# Tuning an antibody Fv against Frizzled-5

The binder covers two helical stretches and an adjoining loop on the FZ domain of human Frizzled-5, a Wnt receptor. This surface mixes aromatic and aliphatic side chains with charged ones and exposed backbone. Every structure and binding outcome here comes from computational prediction, not measurement.

Target sequence: SKAPVCQEITVPMCRGIGYNLTHMPNQFNHDTQDEAGLEVHQFWPLVEIQCSPDLRFFLCSMYTPICLPDYHKPLPPCRSVCERAKAGCSPLMRQYGFAWPERMSCDRLPVLGRDAEVLCMDY

Starting Fv: VH: QVQLVQSGAEVKKPGASVKVSCKAFGYISTYSAMHWVRQAPGQGLEWVGWIFPEDGETNYAQKFQGRVTMTRDTSISTAYMELSRLRSDDTAVYYCARFDGISWSNPIWGQGTMVTVSS VL: DIQMTQSPSSVSASVGDRVTIACRASESVHLFLNWYQQRPGKAPQLLIYAADDLESGVPSRFSGSGSGTDFTLTINSLQPEDFATYYCQQTFSRYPTFGGGTKLEIK

Modelled complex:
């Protein structure tokens, strides 16, 4: 099927995260970056208080996934990135009456180095 | 669409207890708590507490500690708020509410339950 | 608890006017600040979340600004349906709290 068309990241929260190209749709079926941006921006107050240094990268890697022109497979964050973000931020989210969302479950993300054929991002 | 339907109005004497129910219709996310907010006649809004439906964890405003108990029955999608040792200044409309996301956007409110405490 | 102070407590204005309502927190709530509109006999309706984000379906004449301790709700070009009571609410702490309200009345 079709190779994704890479586009420059326009979601303000996700600029300067270590890559500058993304593709749509994302795994949440947002067709445009504006749609993805509206949803991910709801986390901005939590990013601003810096409950985890990994939260911003993690969110952006899910909502504005990295696009590599010569690599046409998904490149999600590694489970470790998710676990660090969750460990830092989930207790505070719980205090506000919200659990870590199932759609962002760390269990669904690959473990770095476990399967040689599956790549993921960890910084 | 999610709808919250609360139990009917109550009239109580000082010293009694009241238990208000809030039944959810439609899909309810396990990621957000059910909140209770009250409003005395002609007064502002006051947060009472929340209950997290997945595990029953609660968080109560300090003003209500020791007098409020929140419970839920997941088998019938219903949350409860019980307030004991009622006083006349507990007279208020009690709302249940559910919010989306960390920013508390996209709220869904119950219709409110009037609780009147009079001698 | 974090105290939320609204000012003014009431305001009289005419249709077409611009109105500004202030909300001050006793300590920083960062961006965790919501604004509600409540008409008599109705449940509150969310206008603004996360300090400046407009809730879906809310007219663009409403806007929010601020961070930390000082926040403002602005209504441009008042309409007849805007005469209501407005509340701010912080959602930052373990114990969310509301401001005392600002009643907006027809002049």
């Amino acid at each position: 099927s079709k190779a994704p068309v890479c586009q420059e990241i326009t979601v303000p929260m996700c600029r300067g995260i270590g890559y500058n190209l993304t593709h749509m749709p994302n795994q949440f079926n947002h067709d445009t970056q504006d749609e993805a941006g509206l949803e991910v921006h709801q986390f901005w107050p939590l990013v601003e208080i810096q409950c985890s240094p990994d939260l911003r990268f993690f969110l952006c890697s899910m909502y504005t996934p990295i696009c590599l022109p010569d690599y046409h497979k998904p490149l999600p964050p590694c489970r470790s990135v998710c676990e660090r973000a969750k460990a830092g931020c989930s207790p505070l989210m719980r205090q506000y009456g919200f659990a870590w969302p199932e759609r962002m479950s760390c269990d669904r993300l690959p473990v770095l180095g476990r399967d040689a054929e599956v790549l993921c991002m960890d910084y | 669409q999610v709808q919250l339907v609360q139990s009917g109005a109550e009239v109580k004497k000082p010293g009694a207890s009241v238990k208000v129910s809030c039944k959810a219709f439609g899909y309810i996310s396990t990621y957000s708590a059910m909140h209770w907010v009250r409003q005395a006649p002609g007064q502002g809004l006051e947060w009472v507490g929340w209950i997290f439906p997945e595990d029953g964890e609660t968080n109560y405003a300090q003003k209500f500690q020791g007098r409020v108990t929140m419970t839920r029955d997941t088998s019938i999608s219903t949350a409860y708020m019980e307030l004991s040792r009622l006083r006349s200044d507990d007279t208020a409309v009690y709302y249940c509410a559910r919010f989306d996301g960390i920013s508390w956007s996209n709220p869904i409110w119950g219709q409110g339950t009037m609780v009147t405490v009079s001698s | 608890d974090i105290q939320m102070t609204q000012s003014p407590s009431s305001v009289s204005a005419s249709v077409g006017d611009r109105v500004t309502i202030a909300c001050r927190a006793s300590e920083s709530v960062h961006l965790f600040l919501n604004w509600y509109q409540q008409r008599p006999g109705k449940a509150p309706q969310l206008l603004i979340y996360a300090a400046d984000d407009l809730e879906s379906g809310v007219p663009s004449r409403f806007s929010g600004s601020g961070s930390g301790t000082d926040f403002t709700l602005t209504i441009n070009s008042l309409q007849p349906e805007d005469f209501a009571t407005y509340y701010c609410q912080q959602t930052f702490s373990r114990y969310p709290t509301f401001g005392g309200g600002t009643k907006l009345e027809i002049k």

Binder residues carry H: or L: for the heavy or light chain, and target residues have no prefix. Numbering is sequential along each chain, not by an antibody scheme. Each mutant is built on and compared with the reference, the best design so far.

## Around Y96 and the charged side chains

H:T30N + H:F99L leaves predicted binding about the same, so the starting Fv remains the reference. Position H:30, in CDR-H1, makes no lasting contact either way. In CDR-H3, leucine reaches Y96 and F98, which phenylalanine does not, and H:H35 gains a hydrogen bond to the Y96 backbone. Contacts lost by H:I102 and H:S103 may offset these gains.

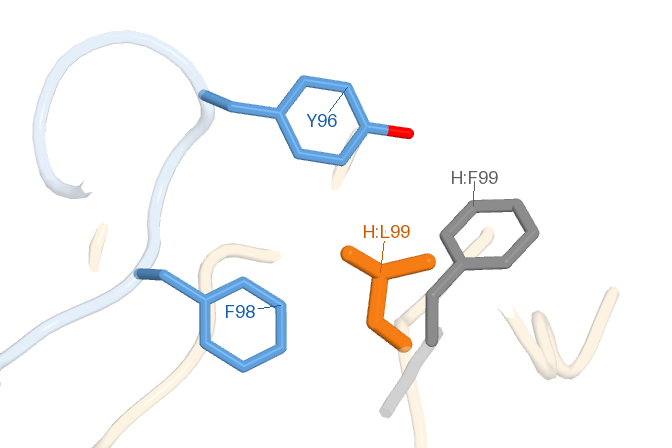
H:F99L beside Y96 and F98, with the old side chain gray, the new one orange and target residues blue. Only one of the repeated predictions is pictured each time, with dashes for its possible hydrogen bonds; the text counts only contacts that most of the models share.

H:E57W + L:H30F is strongly disfavored by the calculation and is dropped. In the reference, H:E57 in CDR-H2 forms a salt bridge with R94, while L:H30 in CDR-L1 hydrogen-bonds to E48 and touches I49. The replacements cannot reproduce those polar interactions, but the mutant has no reliable pose, leaving the cause open.

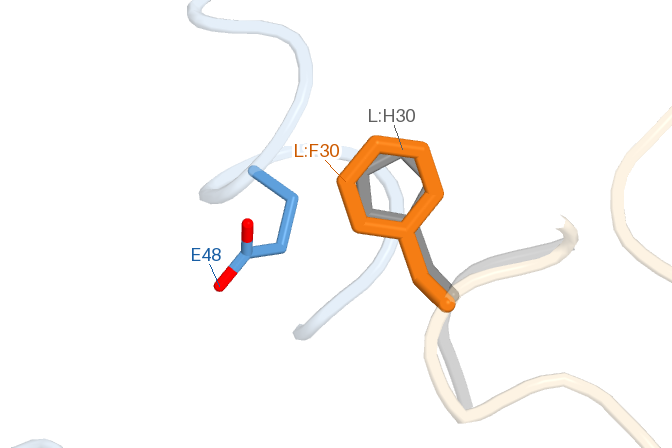
L:H30F near E48, with the old binder superimposed on the new pose.

With H:D100V + L:R94Y, predicted binding is far weaker, and the reference stands. Originally, H:D100 in CDR-H3 only grazes F98, and L:R94 in CDR-L3 rests against Q95. The mutant cannot be placed with confidence, and those modest contacts do not explain so large a drop.

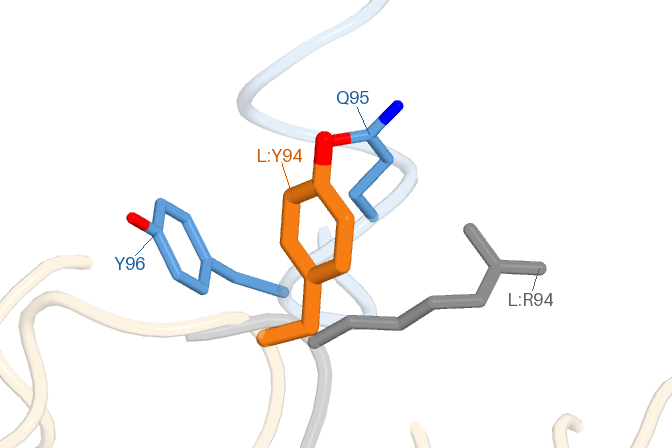
L:R94Y with Q95 and Y96.

L:F92W + L:R94Q, both in CDR-L3, weakens predicted binding and is not kept. Tryptophan preserves the I49 contact and the backbone hydrogen bond to Y96, while glutamine retains little of arginine's contact with Q95. Heavy-chain hydrogen bonds to Q42 and E102 also disappear. Either substitution could be responsible.

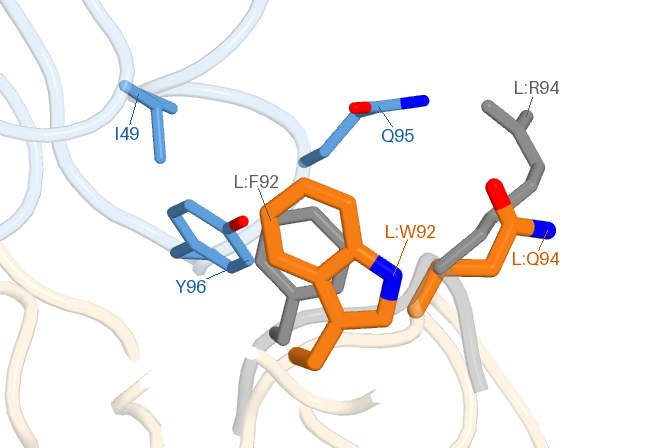
L:F92W + L:R94Q with I49, Q95 and Y96.

## Along the stretch from L92 to E102

H:Y31D, in CDR-H1, is favored by the calculation and becomes the reference. Tyrosine lies against A99, P101 and E102 and hydrogen-bonds to E102. Aspartate keeps just the P101 contact and the backbone-to-backbone bond with A99. The contacts do not explain the gain, though a smaller side chain may let the backbones pair more comfortably.

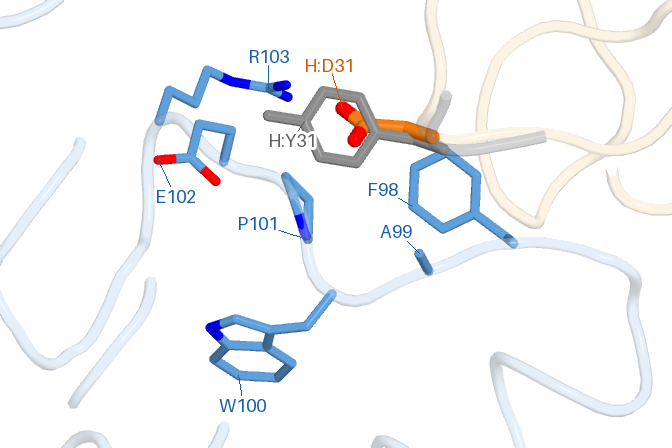
H:Y31D beside the target loop from F98 to R103.

Predicted binding is slightly weaker for H:D31I, so aspartate stays. Isoleucine preserves the A99 backbone bond and the P101 contact and also reaches F98, while H:F52 loses A99. Extra hydrophobic surface seems to bring no advantage at this position.

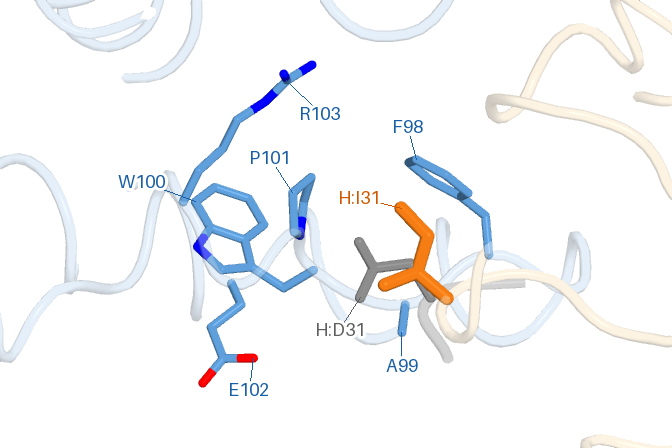
H:D31I beside target residues F98 to R103.

H:F99H strengthens predicted binding and is carried forward. Where phenylalanine has no stable contact, histidine nestles against Y96 and F98 and hydrogen-bonds to Y96. H:H35 and H:W50 also engage Y96. The earlier leucine mutant gains similar packing without benefit, which suggests that histidine's polar ring makes the difference, although the backgrounds differ.

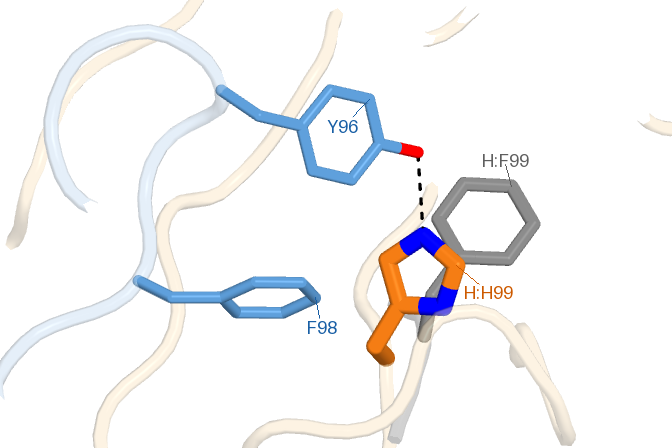
H:F99H with Y96 and F98.

The calculation is essentially indifferent to L:F92Y, and phenylalanine is retained. Both rings contact I49 and L92 of the target. The added hydroxyl finds no target partner, and this position's backbone hydrogen bond to Q95 disappears at little apparent cost.

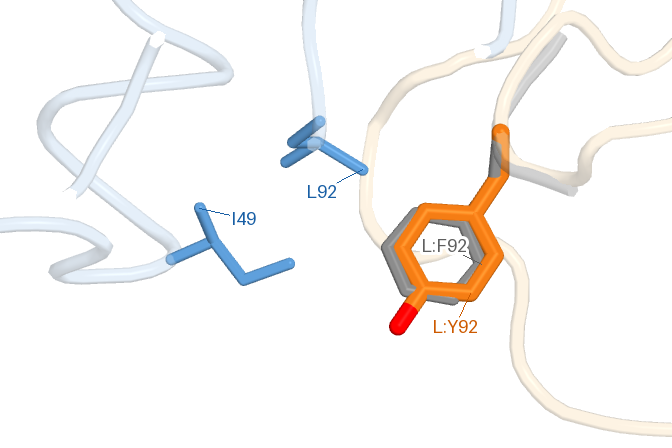
L:F92Y with target residues I49 and L92.

H:T30N on its own leaves predicted binding about level and is not adopted. Neither threonine nor asparagine holds a contact with the target, consistent with a position that contributes little directly.

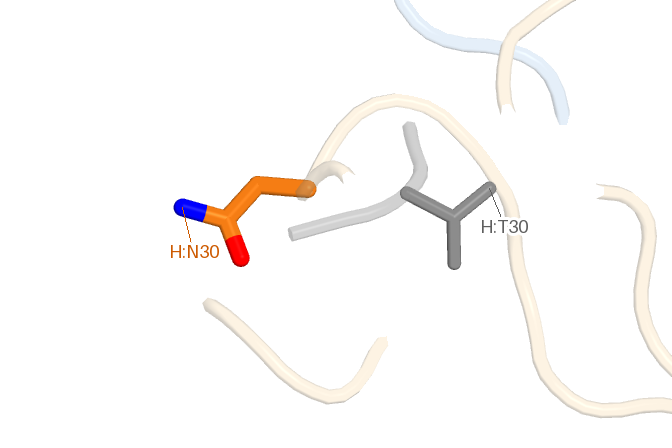
H:T30N, with no target residue near enough to be drawn.

## The aromatic patch at F43, Y96 and F98

For H:S103L + L:P96I, predicted binding is stronger, and both substitutions enter the reference. In CDR-H3, serine touches and hydrogen-bonds to Q42, whereas leucine spans Q42, F43 and F98. The H:S105 backbone now bonds to Q42, though H:H99 loses its bond to Y96. In CDR-L3, isoleucine contacts Y96 just as proline does. Covering the two phenylalanines is a plausible source of the gain, but neither substitution is tested alone.

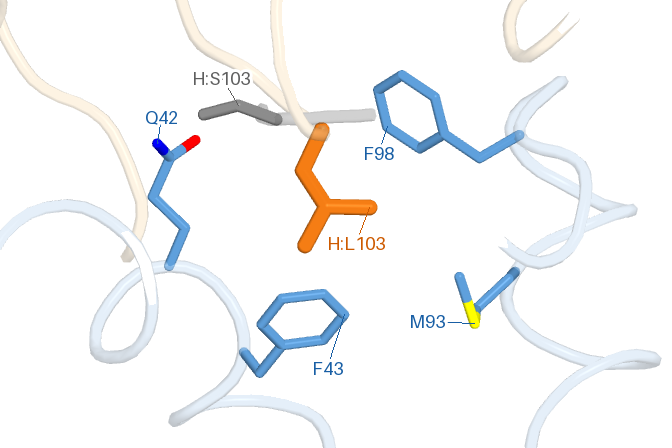
H:S103L among Q42, F43, M93 and F98.

H:L103I + L:I96K is disfavored by the calculation and discarded. Isoleucine at H:103, which branches closer to the backbone than leucine, keeps F43 but loses Q42 and F98. Lysine still touches Y96 and adds a hydrogen bond to the Q95 backbone. Reduced packing, a charge in a fairly hydrophobic spot, or both may outweigh that bond.

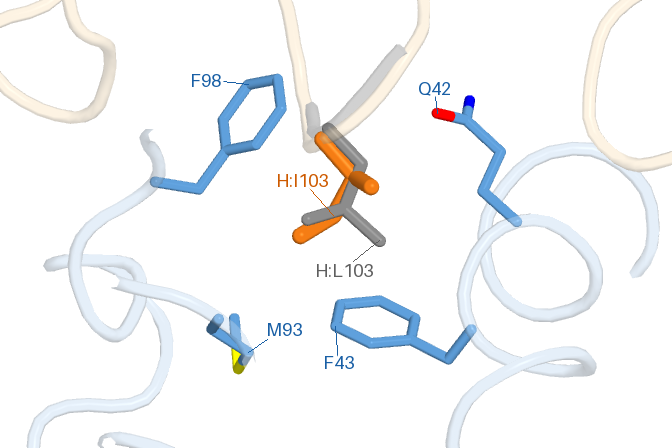
H:L103I among Q42, F43, M93 and F98.

## Polar contacts at R94, Y96 and H41

H:H35Y + H:E57A makes little difference to predicted binding, so the reference is unchanged. Tyrosine in CDR-H1 keeps histidine's hydrogen bond to the Y96 backbone but loses the packing there. Alanine removes a salt bridge to R94. That bridge appears dispensable here, perhaps because H:D55 also pairs with R94.

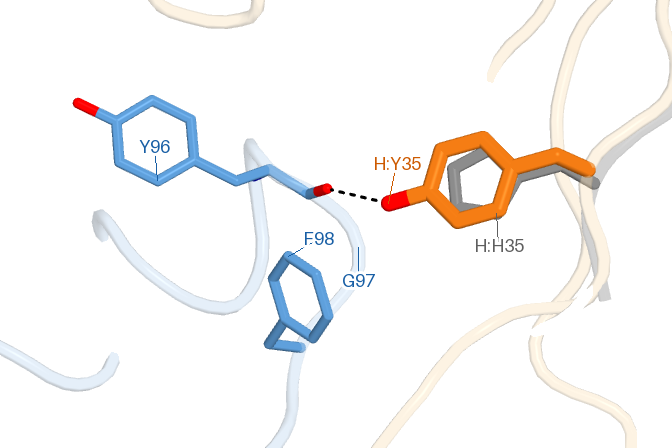
H:H35Y with Y96, G97 and F98.

Predicted binding is weaker with H:H35Y + L:T91E, which is set aside. Tyrosine behaves as before. Glutamate in CDR-L3 keeps threonine's contact with Y96 and adds a hydrogen bond through its own backbone, while bonds to Q42 and H41 are lost elsewhere. Since H:H35Y is tolerated in the previous pair, suspicion falls on the new charge beside Y96, though it is never isolated.

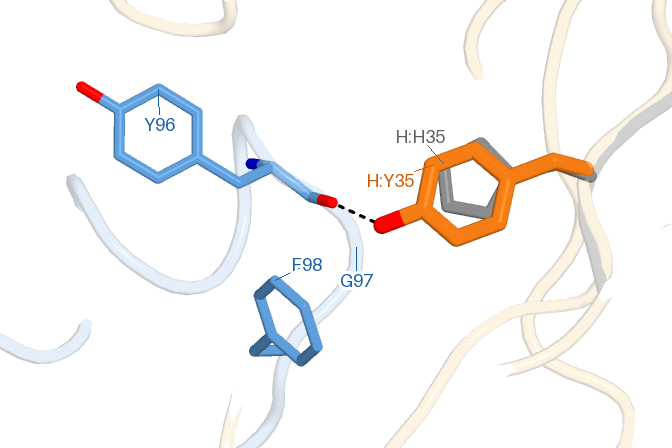
H:H35Y in this pairing, beside Y96, G97 and F98.

L:D53N, in CDR-L2, is neither clearly favored nor disfavored by the calculation, and aspartate remains. The hydrogen bond to H41 gives way to simple packing, while L:H30 regains its bond to E48. A negative charge seems optional here.

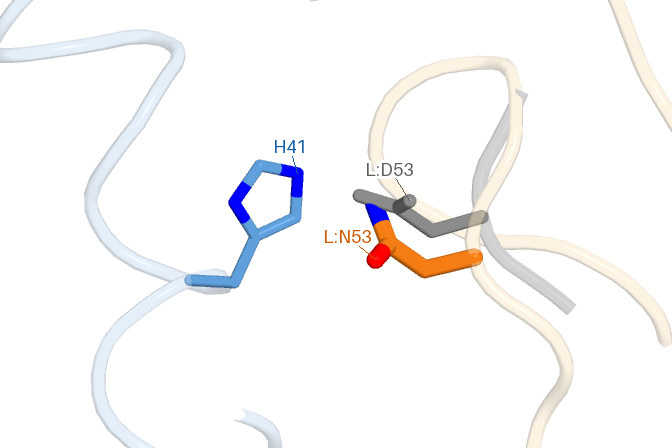
L:D53N next to H41.

## The whole interface

The best design is H:Y31D + H:F99H + H:S103L + L:P96I. Its predicted binding is far stronger than that of the starting Fv, and its interface is modelled with confidence.

Final Fv: VH: QVQLVQSGAEVKKPGASVKVSCKAFGYISTDSAMHWVRQAPGQGLEWVGWIFPEDGETNYAQKFQGRVTMTRDTSISTAYMELSRLRSDDTAVYYCARHDGILWSNPIWGQGTMVTVSS VL: DIQMTQSPSSVSASVGDRVTIACRASESVHLFLNWYQQRPGKAPQLLIYAADDLESGVPSRFSGSGSGTDFTLTINSLQPEDFATYYCQQTFSRYITFGGGTKLEIK

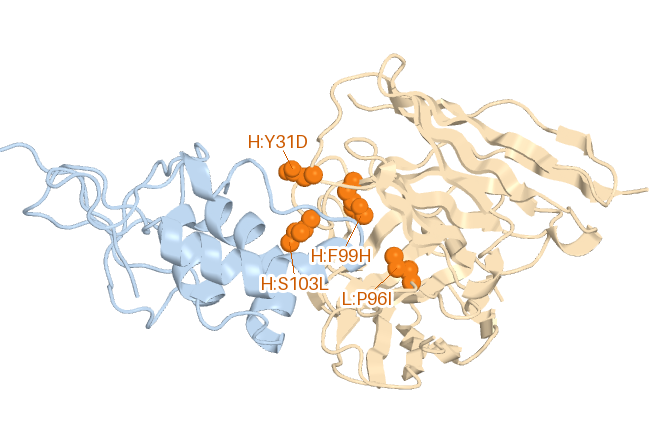
The final complex, with the target pale blue, the binder pale orange and the side chains that differ from the start as orange spheres.

The predictions favor a binder that surrounds Y96 and F98 and reaches across to F43. That means histidine at H:99, and leucine at H:103 together with isoleucine at L:96, supported by the rings of H:W50, H:F52 and H:W104. L:F32 covers the hydrophobic helix face at P45, L46 and I49.

Along the target loop, H:31 and H:33 pair backbone to backbone with A99 and G97. At H:31, small aspartate is preferred to tyrosine and slightly to isoleucine, despite the like charge of nearby E102. R94 is met by the acidic H:D55 and H:E57, though the latter appears able to become alanine. H:T30N, L:D53N and L:F92Y change little.

The predictions argue for caution with new charges beside Y96 at L:91 or L:96, with bulky aromatics at H:57 and L:30 together, and with replacing L:R94 alongside H:D100V or L:F92W. Each of these warnings rests on paired substitutions.